Side-chain preferences at a nanobody interface with a DUF427 protein

The target is a bacterial DUF427 domain-containing protein: MPRAIWNGRVIAESDDTVVVEGNHYFPRDAVRSEYLRASEKHTICVWKGRASYFSLQAEDERAEDAAWFYPKPFRPAARIGGRVAFGSGITIGE

The starting binder is a nanobody (VHH): QVQLQESGGGLVQAGGSLRLSCAASGRFELIKDMGWFRQAPGTEREFVAAIVLKTGRTYYADSVKGRFTISIDKAKNTVYLQMNSLKPEDTAVYYCAAQAYIGYGNYEAYWGQGTQVTVSS

Co-folded model of the target and the binder:
């Protein structure tokens, strides 16, 4: 079962991930919201759409813009709509 | 830095064809994906087509599938959009876009200035 691990913490866990370009996209309800903080960062992928970001926070540890999701993906990426992926510094374990 | 220059827009009758070109310059070796978007007045910019440069894999909006073809000439760093069976609803400003590496595992989108396509009935 895929798990997203950040600084020894399991921040997401699901058997229902979608893998796109090597990133596991977790269902939003599988992500522990207590670690998420709002971000104003957005990026554009030419075939996935506009990504929105979260930062990760636990106690005094923070990873800026370390998670992203596509709230309104373009059609080719419809399967990852609303799902959350994690960047460098987060390990995906089984 | 990546710079994009579109060309090939114009006025065409319904049922006709146009080919748009987008020449990439600057650090074009950093480009991962290229694509085409369009925007009619009073609407959001919408996805049309994209190509992954490494694999050649292509993606299309449902509204253009079967009529438009995206392709690349890597020797010229140029992406094309062949638009066939044009309809009045295809009238828009067409923008070329590139997703390029900017370091530290990050990518950014770069945009051209746009080229007008007008399809008359």

The site centres on target residues I44, C45, V46 and W47, with F74 and P76 nearby. Binder residues F37 and F47 (framework), A50 and Y59 (CDR2), and Q99 and A109 (CDR3) cover this largely hydrophobic patch, while binder K32 and D62 form salt bridges with target E21 and R75. Numbering is sequential along each chain and follows no antibody scheme.

All structures and binding effects described here are computed, not measured. Each variant mutates the reference, the best binder so far, and is compared with it.

1. Two CDR3 mutations come first: Y to F at position 107 and A to S at position 109. Y107 grazes target T43, and A109 rests on target I44. The pair is predicted to be harmful. No reliable pose emerges, so neither mutation can be singled out.

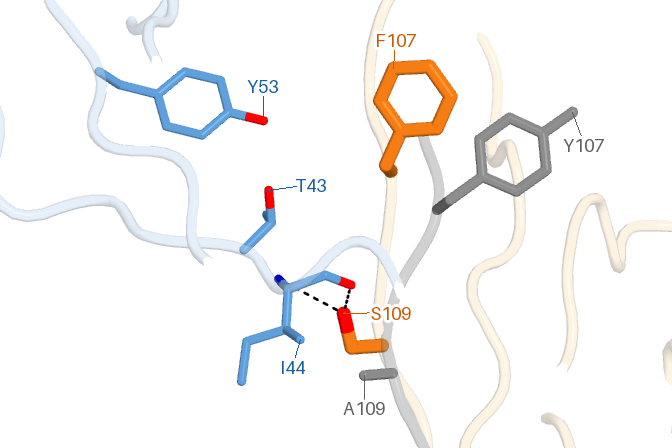
Y to F at 107 and A to S at 109 near target T43, I44 and Y53, with old side chains gray, new ones orange and target residues blue. Each close-up shows one of several predicted models, with close polar atoms joined by dashes; only those that persist from model to model count as bonds in the text.

2. In CDR2, V to E at position 52 accompanies Y to I at position 59. V52 brushes target W47, while Y59 lies against target W47 and P76. Predicted affinity decreases sharply, and the pose is uncertain. Losing a ring or adding charge beside the tryptophan could be responsible.

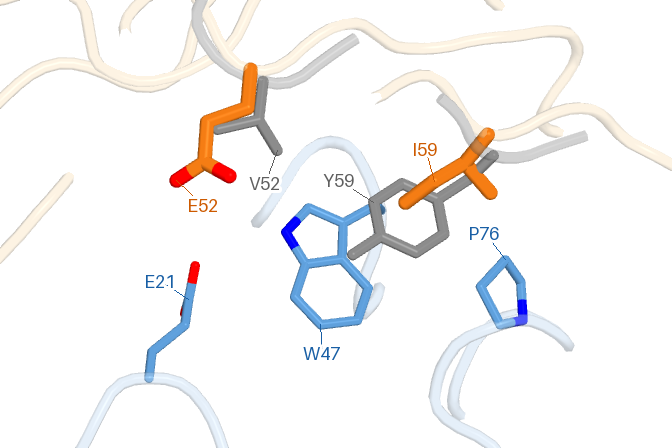
V to E at 52 and Y to I at 59, with target E21, W47 and P76.

3. A to N at position 109 alters the residue resting on target I44. This is expected to enhance affinity and becomes the reference. N109 keeps that contact, and both it and binder Q99 now hydrogen-bond to the I44 backbone, probably satisfying exposed polar groups on the strand.

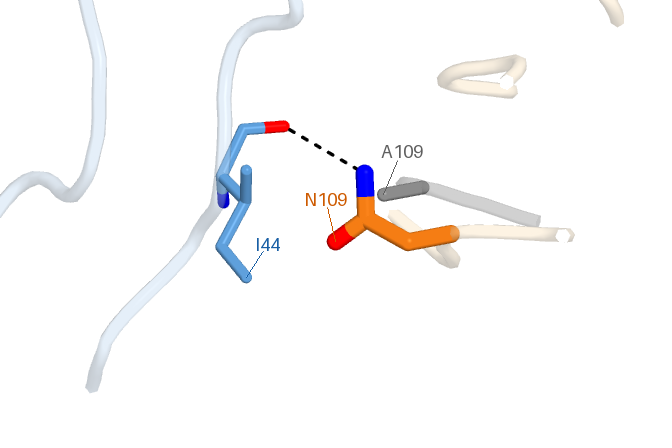
A to N at 109, with target I44.

4. A to V at position 50 joins Y to V at position 59. A50 touches target V46 and W47; Y59 touches target W47 and P76. The variant is far inferior by the score and cannot be placed confidently. Valine may be too bulky at 50 and too small at 59.

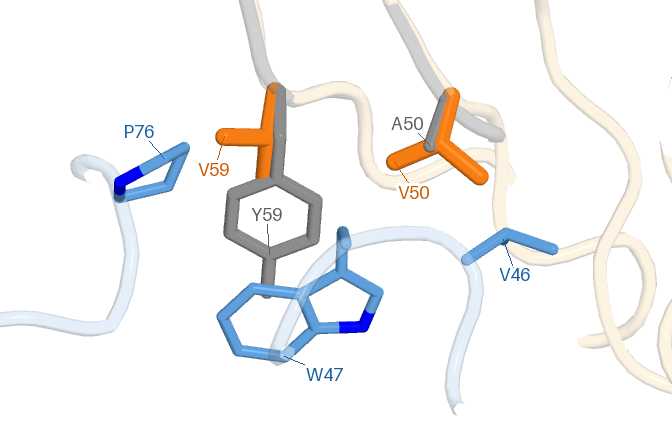
A to V at 50 and Y to V at 59, overlaid on the earlier pose, with target V46, W47 and P76.

5. This variant carries A to S at position 50, against target V46 and W47, and G to L at position 105, whose backbone hydrogen-bonds to target K41. It is predicted to be very harmful, with no dependable pose. Serine may suit its nonpolar neighbours poorly, or leucine may strain CDR3.

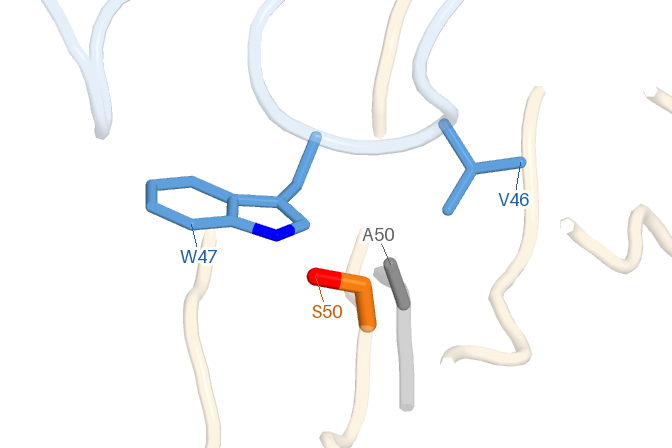
A to S at 50, with target V46 and W47.

6. Y to D at position 107 replaces a ring now lying against target T43. Predicted affinity decreases greatly. The pose is unresolved, but a small charged group apparently cannot stand in for the aromatic surface.

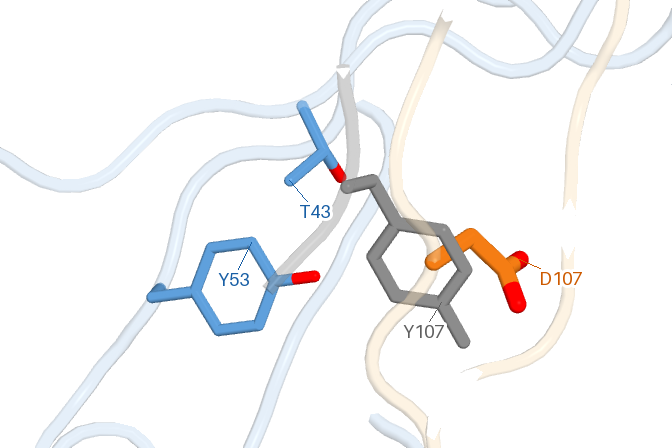
Y to D at 107, with target T43 and Y53.

7. Y to D at position 59 and N to K at position 109 alter the contact with target W47 and P76 and the bond to target I44, respectively. They are expected to reduce affinity severely. No credible pose results, perhaps because both put charge against hydrophobic residues.

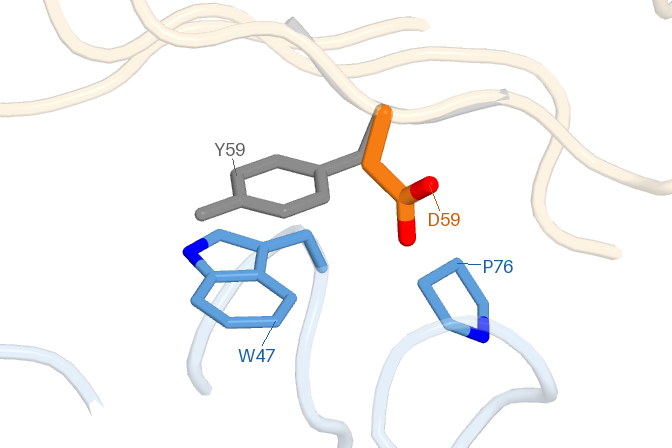
Y to D at 59, overlaid on the earlier pose, with target W47 and P76.

8. Q to D at position 99 comes with G to N at position 105. Q99 bonds to the target's I44 backbone and touches C45; the G105 backbone bonds to target K41. The variant is far superior by the score and becomes the reference. D99 contacts target V46 and hydrogen-bonds to its backbone. N105 bonds to target T43 and Y53 through its backbone and to Y53 and Y70 through its side chain, and leans on target W68. Binder Y104 gains target G87 and S88, and binder N106 bonds to target K41, although binder F47 leaves target V46. The wider polar network probably explains the gain, but neither mutation is tested alone.

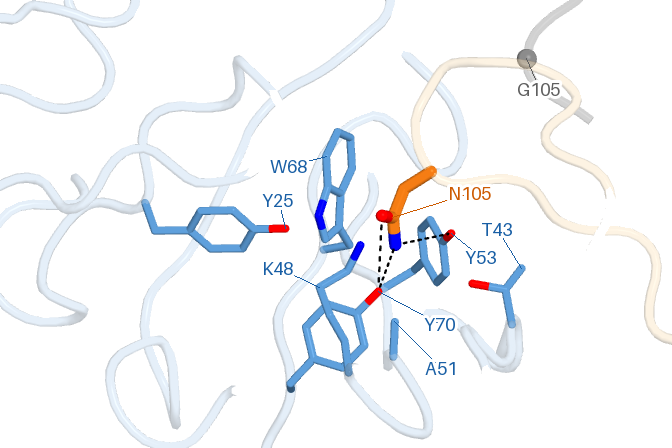
G to N at 105, the old binder overlaid on the new pose, with target T43, Y53, W68 and Y70.

9. K to S at position 54, which has no stable target contact, is paired with N to D at position 106, which bonds to target K41. Predicted affinity decreases steeply. D106 forms a salt bridge with K41, but binder N105 loses bonds to target T43 and Y70, and binder Y107 leaves target I44. These losses seem to outweigh the ion pair.

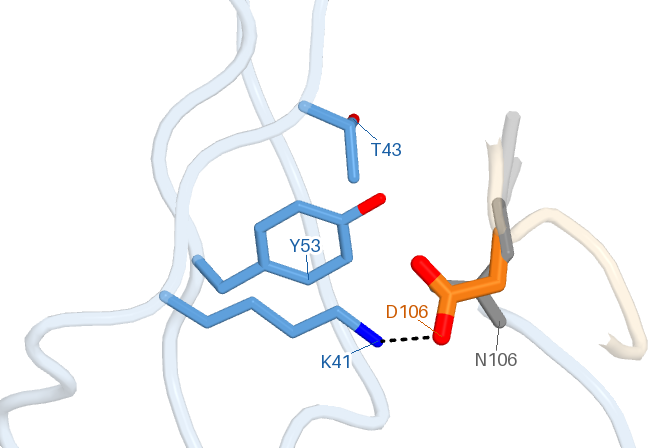
N to D at 106, with target K41, T43 and Y53.

10. V to S at position 52 and Y to I at position 104 change a residue grazing target W47 and one covering target G87 and S88. The variant is inferior by the score. S52 has no lasting contact and I104 reaches only S88. Binder N105 loses its bond to target T43, though binder F47 regains target V46. A flat ring may fit the target loop better.

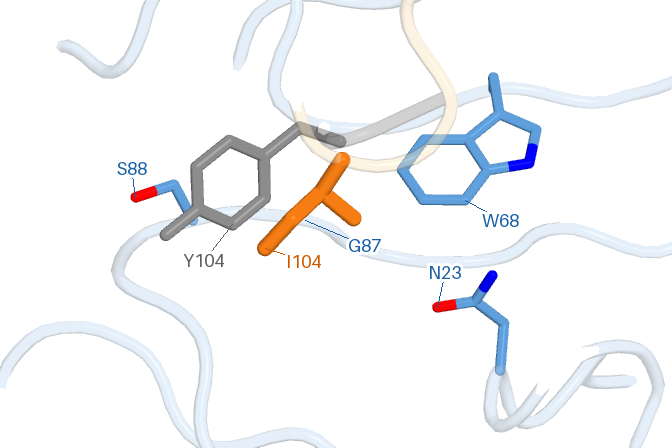
Y to I at 104, with target W68, G87 and S88.

11. V to T at position 52, at the edge of target W47, accompanies N to D at position 106, the partner of target K41. The pair is predicted to be harmful. T52 still grazes W47, and the salt bridge and losses of variant 9 recur, pointing to D106 as their likely cause.

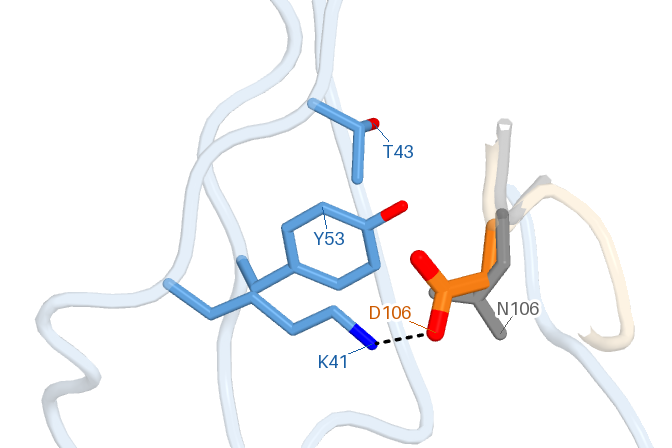
N to D at 106, beside target K41, T43 and Y53.

12. Y to F at position 59 removes the hydroxyl from the ring against target W47 and P76. It is predicted to be harmless, ranking about level, and the reference stands. Both contacts persist, suggesting that the ring is what matters.

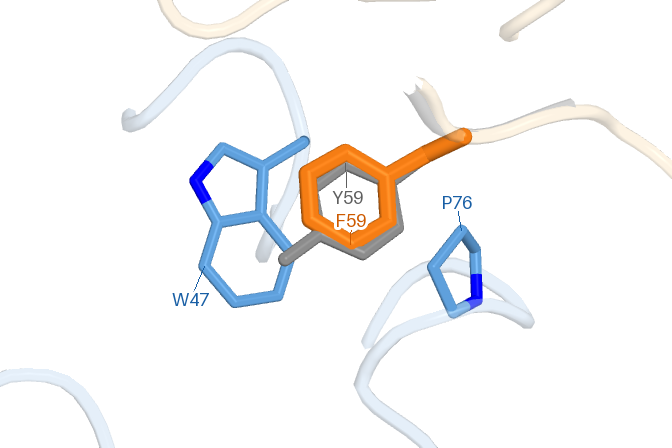
Y to F at 59, with target W47 and P76.

13. T to S at position 55, without steady target contact, joins Y to V at position 104, over target G87 and S88. This is expected to reduce affinity greatly. V104 loses both contacts, and binder N105 loses its backbone bonds and its contact with target W68, despite packing gains at binder F47 and D99. Y104 may help hold CDR3 in place.

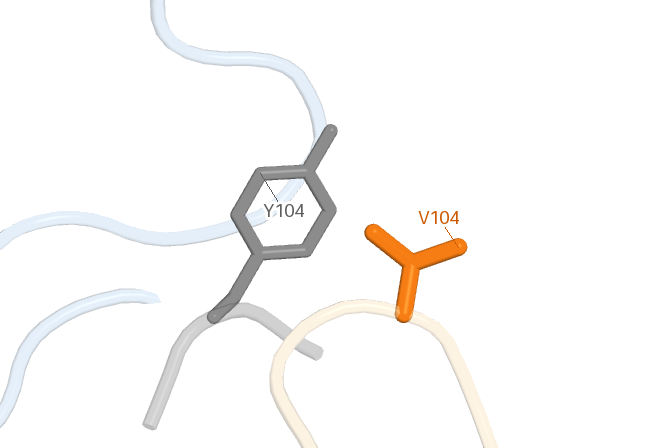
Y to V at 104, the old binder overlaid on the new pose, with no target residue close enough to draw.

14. I to L at position 102 and E to Y at position 108 alter CDR3 residues lacking persistent target contacts. The pair is predicted to be helpful and is carried forward. Neither new residue engages the target, although binder N105 now nestles against target Y70. The effect may be indirect, through loop shape.

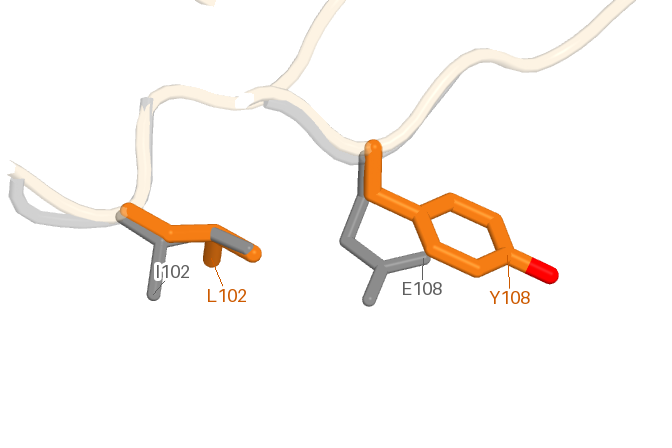
I to L at 102 and E to Y at 108, with no target residue close enough to draw.

15. A to V at position 50, against target V46 and W47, is combined with N to L at position 105, whose side chain now bonds to target K48, Y53, W68 and Y70. The variant is far inferior by the score, and its placement is unreliable. Leucine cannot supply those bonds, and valine may crowd its neighbours.

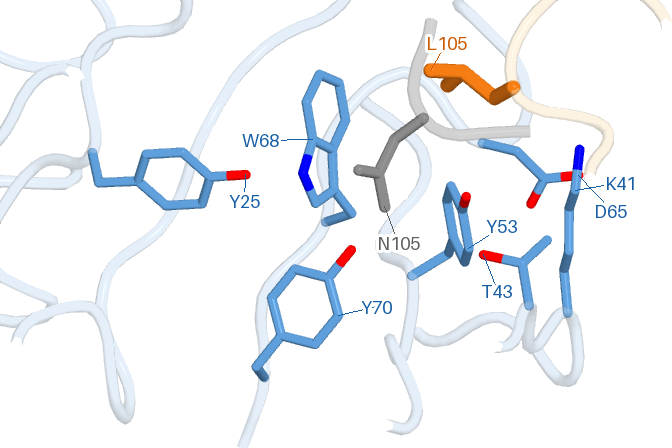
N to L at 105, with target T43, Y53, W68 and Y70.

16. G to Y at position 35, in CDR1, accompanies Y to F at position 107. G35 skims target V46; Y107 now covers target I44 and C45 and bonds to target K48. Predicted affinity decreases sharply, leaving no trustworthy pose. Bulk at 35 or the missing hydroxyl at 107 could account for this.

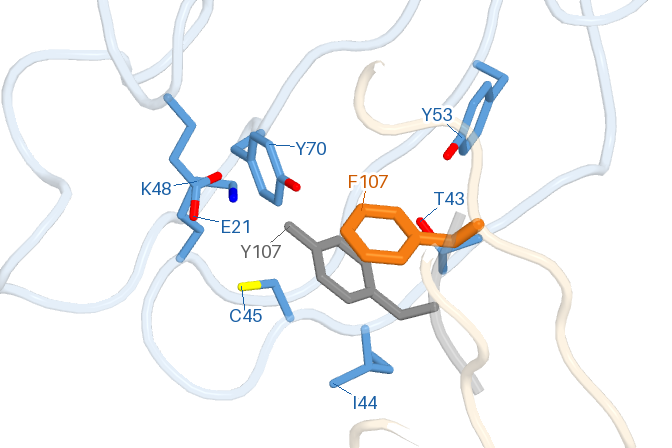
Y to F at 107, with target I44, C45 and K48.

17. N to I at position 105 alone replaces the amide bonded to target K48, Y53, W68 and Y70. It is predicted to be very harmful. I105 retains only a backbone bond to Y53 and packing against W68, while binder Y107 loses target I44 and K48. The amide appears to organise this region.

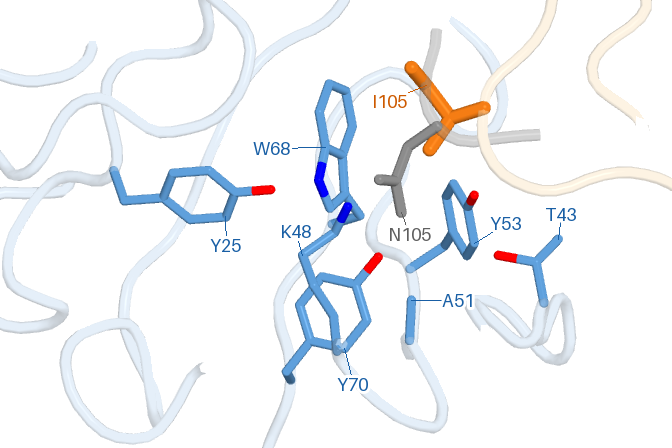
N to I at 105, with target K48, Y53, W68 and Y70.

18. A to Y at position 50 and D to I at position 99 change residues touching target V46; A50 also meets target W47, and D99 bonds to the V46 backbone. The pair is expected to reduce affinity strongly. Y50 touches only W47, I99 packs without the bond, and binder Y59 loses target W47. Despite new contacts from binder Y104 and Y107, crowding or the lost bond probably dominates.

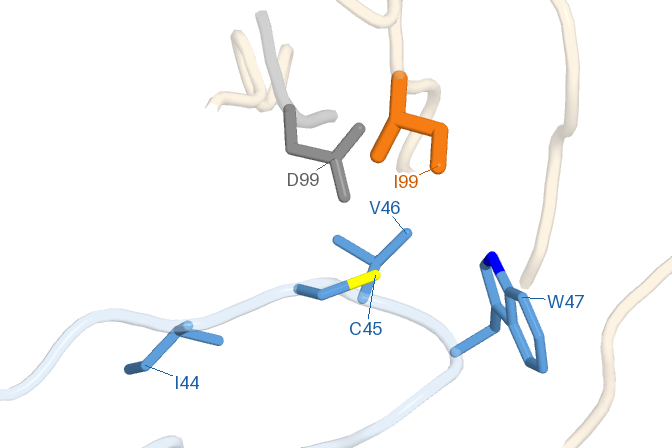
D to I at 99, with target I44, C45, V46 and W47.

19. D to E at position 99 lengthens the side chain bonded to the target's V46 backbone. The variant is far inferior by the score. E99 keeps the V46 contacts and adds target C45, so the contacts do not explain the result.

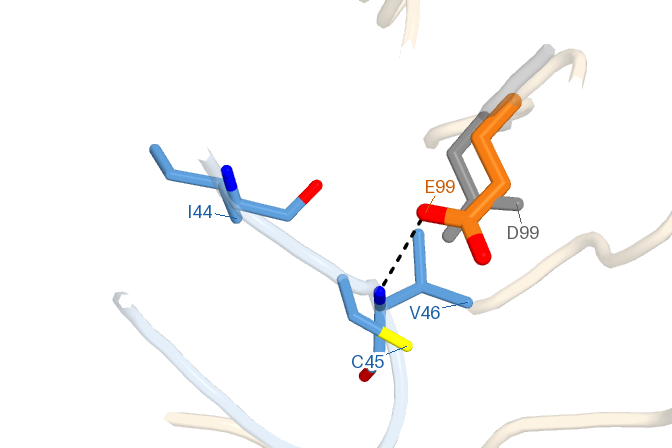
D to E at 99, with target I44, C45 and V46.

The best design is variant 14, which accumulates D99, L102, N105, Y108 and N109, is far superior to the start by the score, and has a confidently predicted interface: QVQLQESGGGLVQAGGSLRLSCAASGRFELIKDMGWFRQAPGTEREFVAAIVLKTGRTYYADSVKGRFTISIDKAKNTVYLQMNSLKPEDTAVYYCAADAYLGYNNYYNYWGQGTQVTVSS

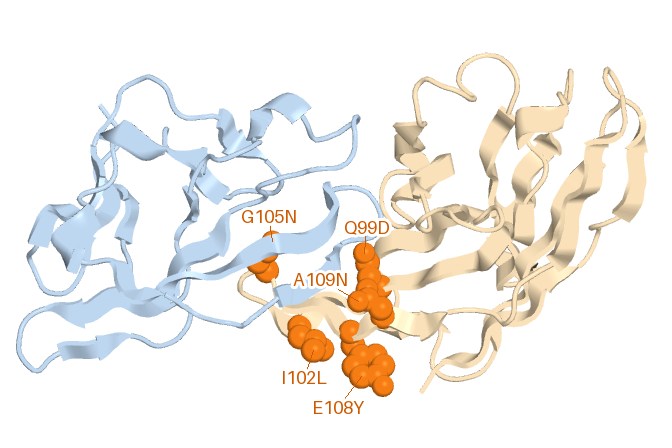
The final complex, with the target pale blue, the binder pale orange and side chains that differ from the start as orange spheres.

Against this target, the predictions favor a binder that combines nonpolar cover with precise CDR3 hydrogen bonding. Binder F37, F47, a small alanine at 50 and an aromatic ring at 59 (Y or F) cover target V46, W47, F74 and P76. In CDR3, D99 and N109 bond to the target backbone, N105 links target K48, Y53, W68 and Y70, and neutral N106 meets target K41, while tyrosines at 104 and 107 supply packing.

Single mutations argue against glutamate at binder position 99, isoleucine at 105 and aspartate at 107. Paired mutations argue, less decisively, against replacing A50, removing the rings at 59 and 104 or the hydroxyl at 107, enlarging G35, and introducing aspartate at 106, even though it gains a salt bridge.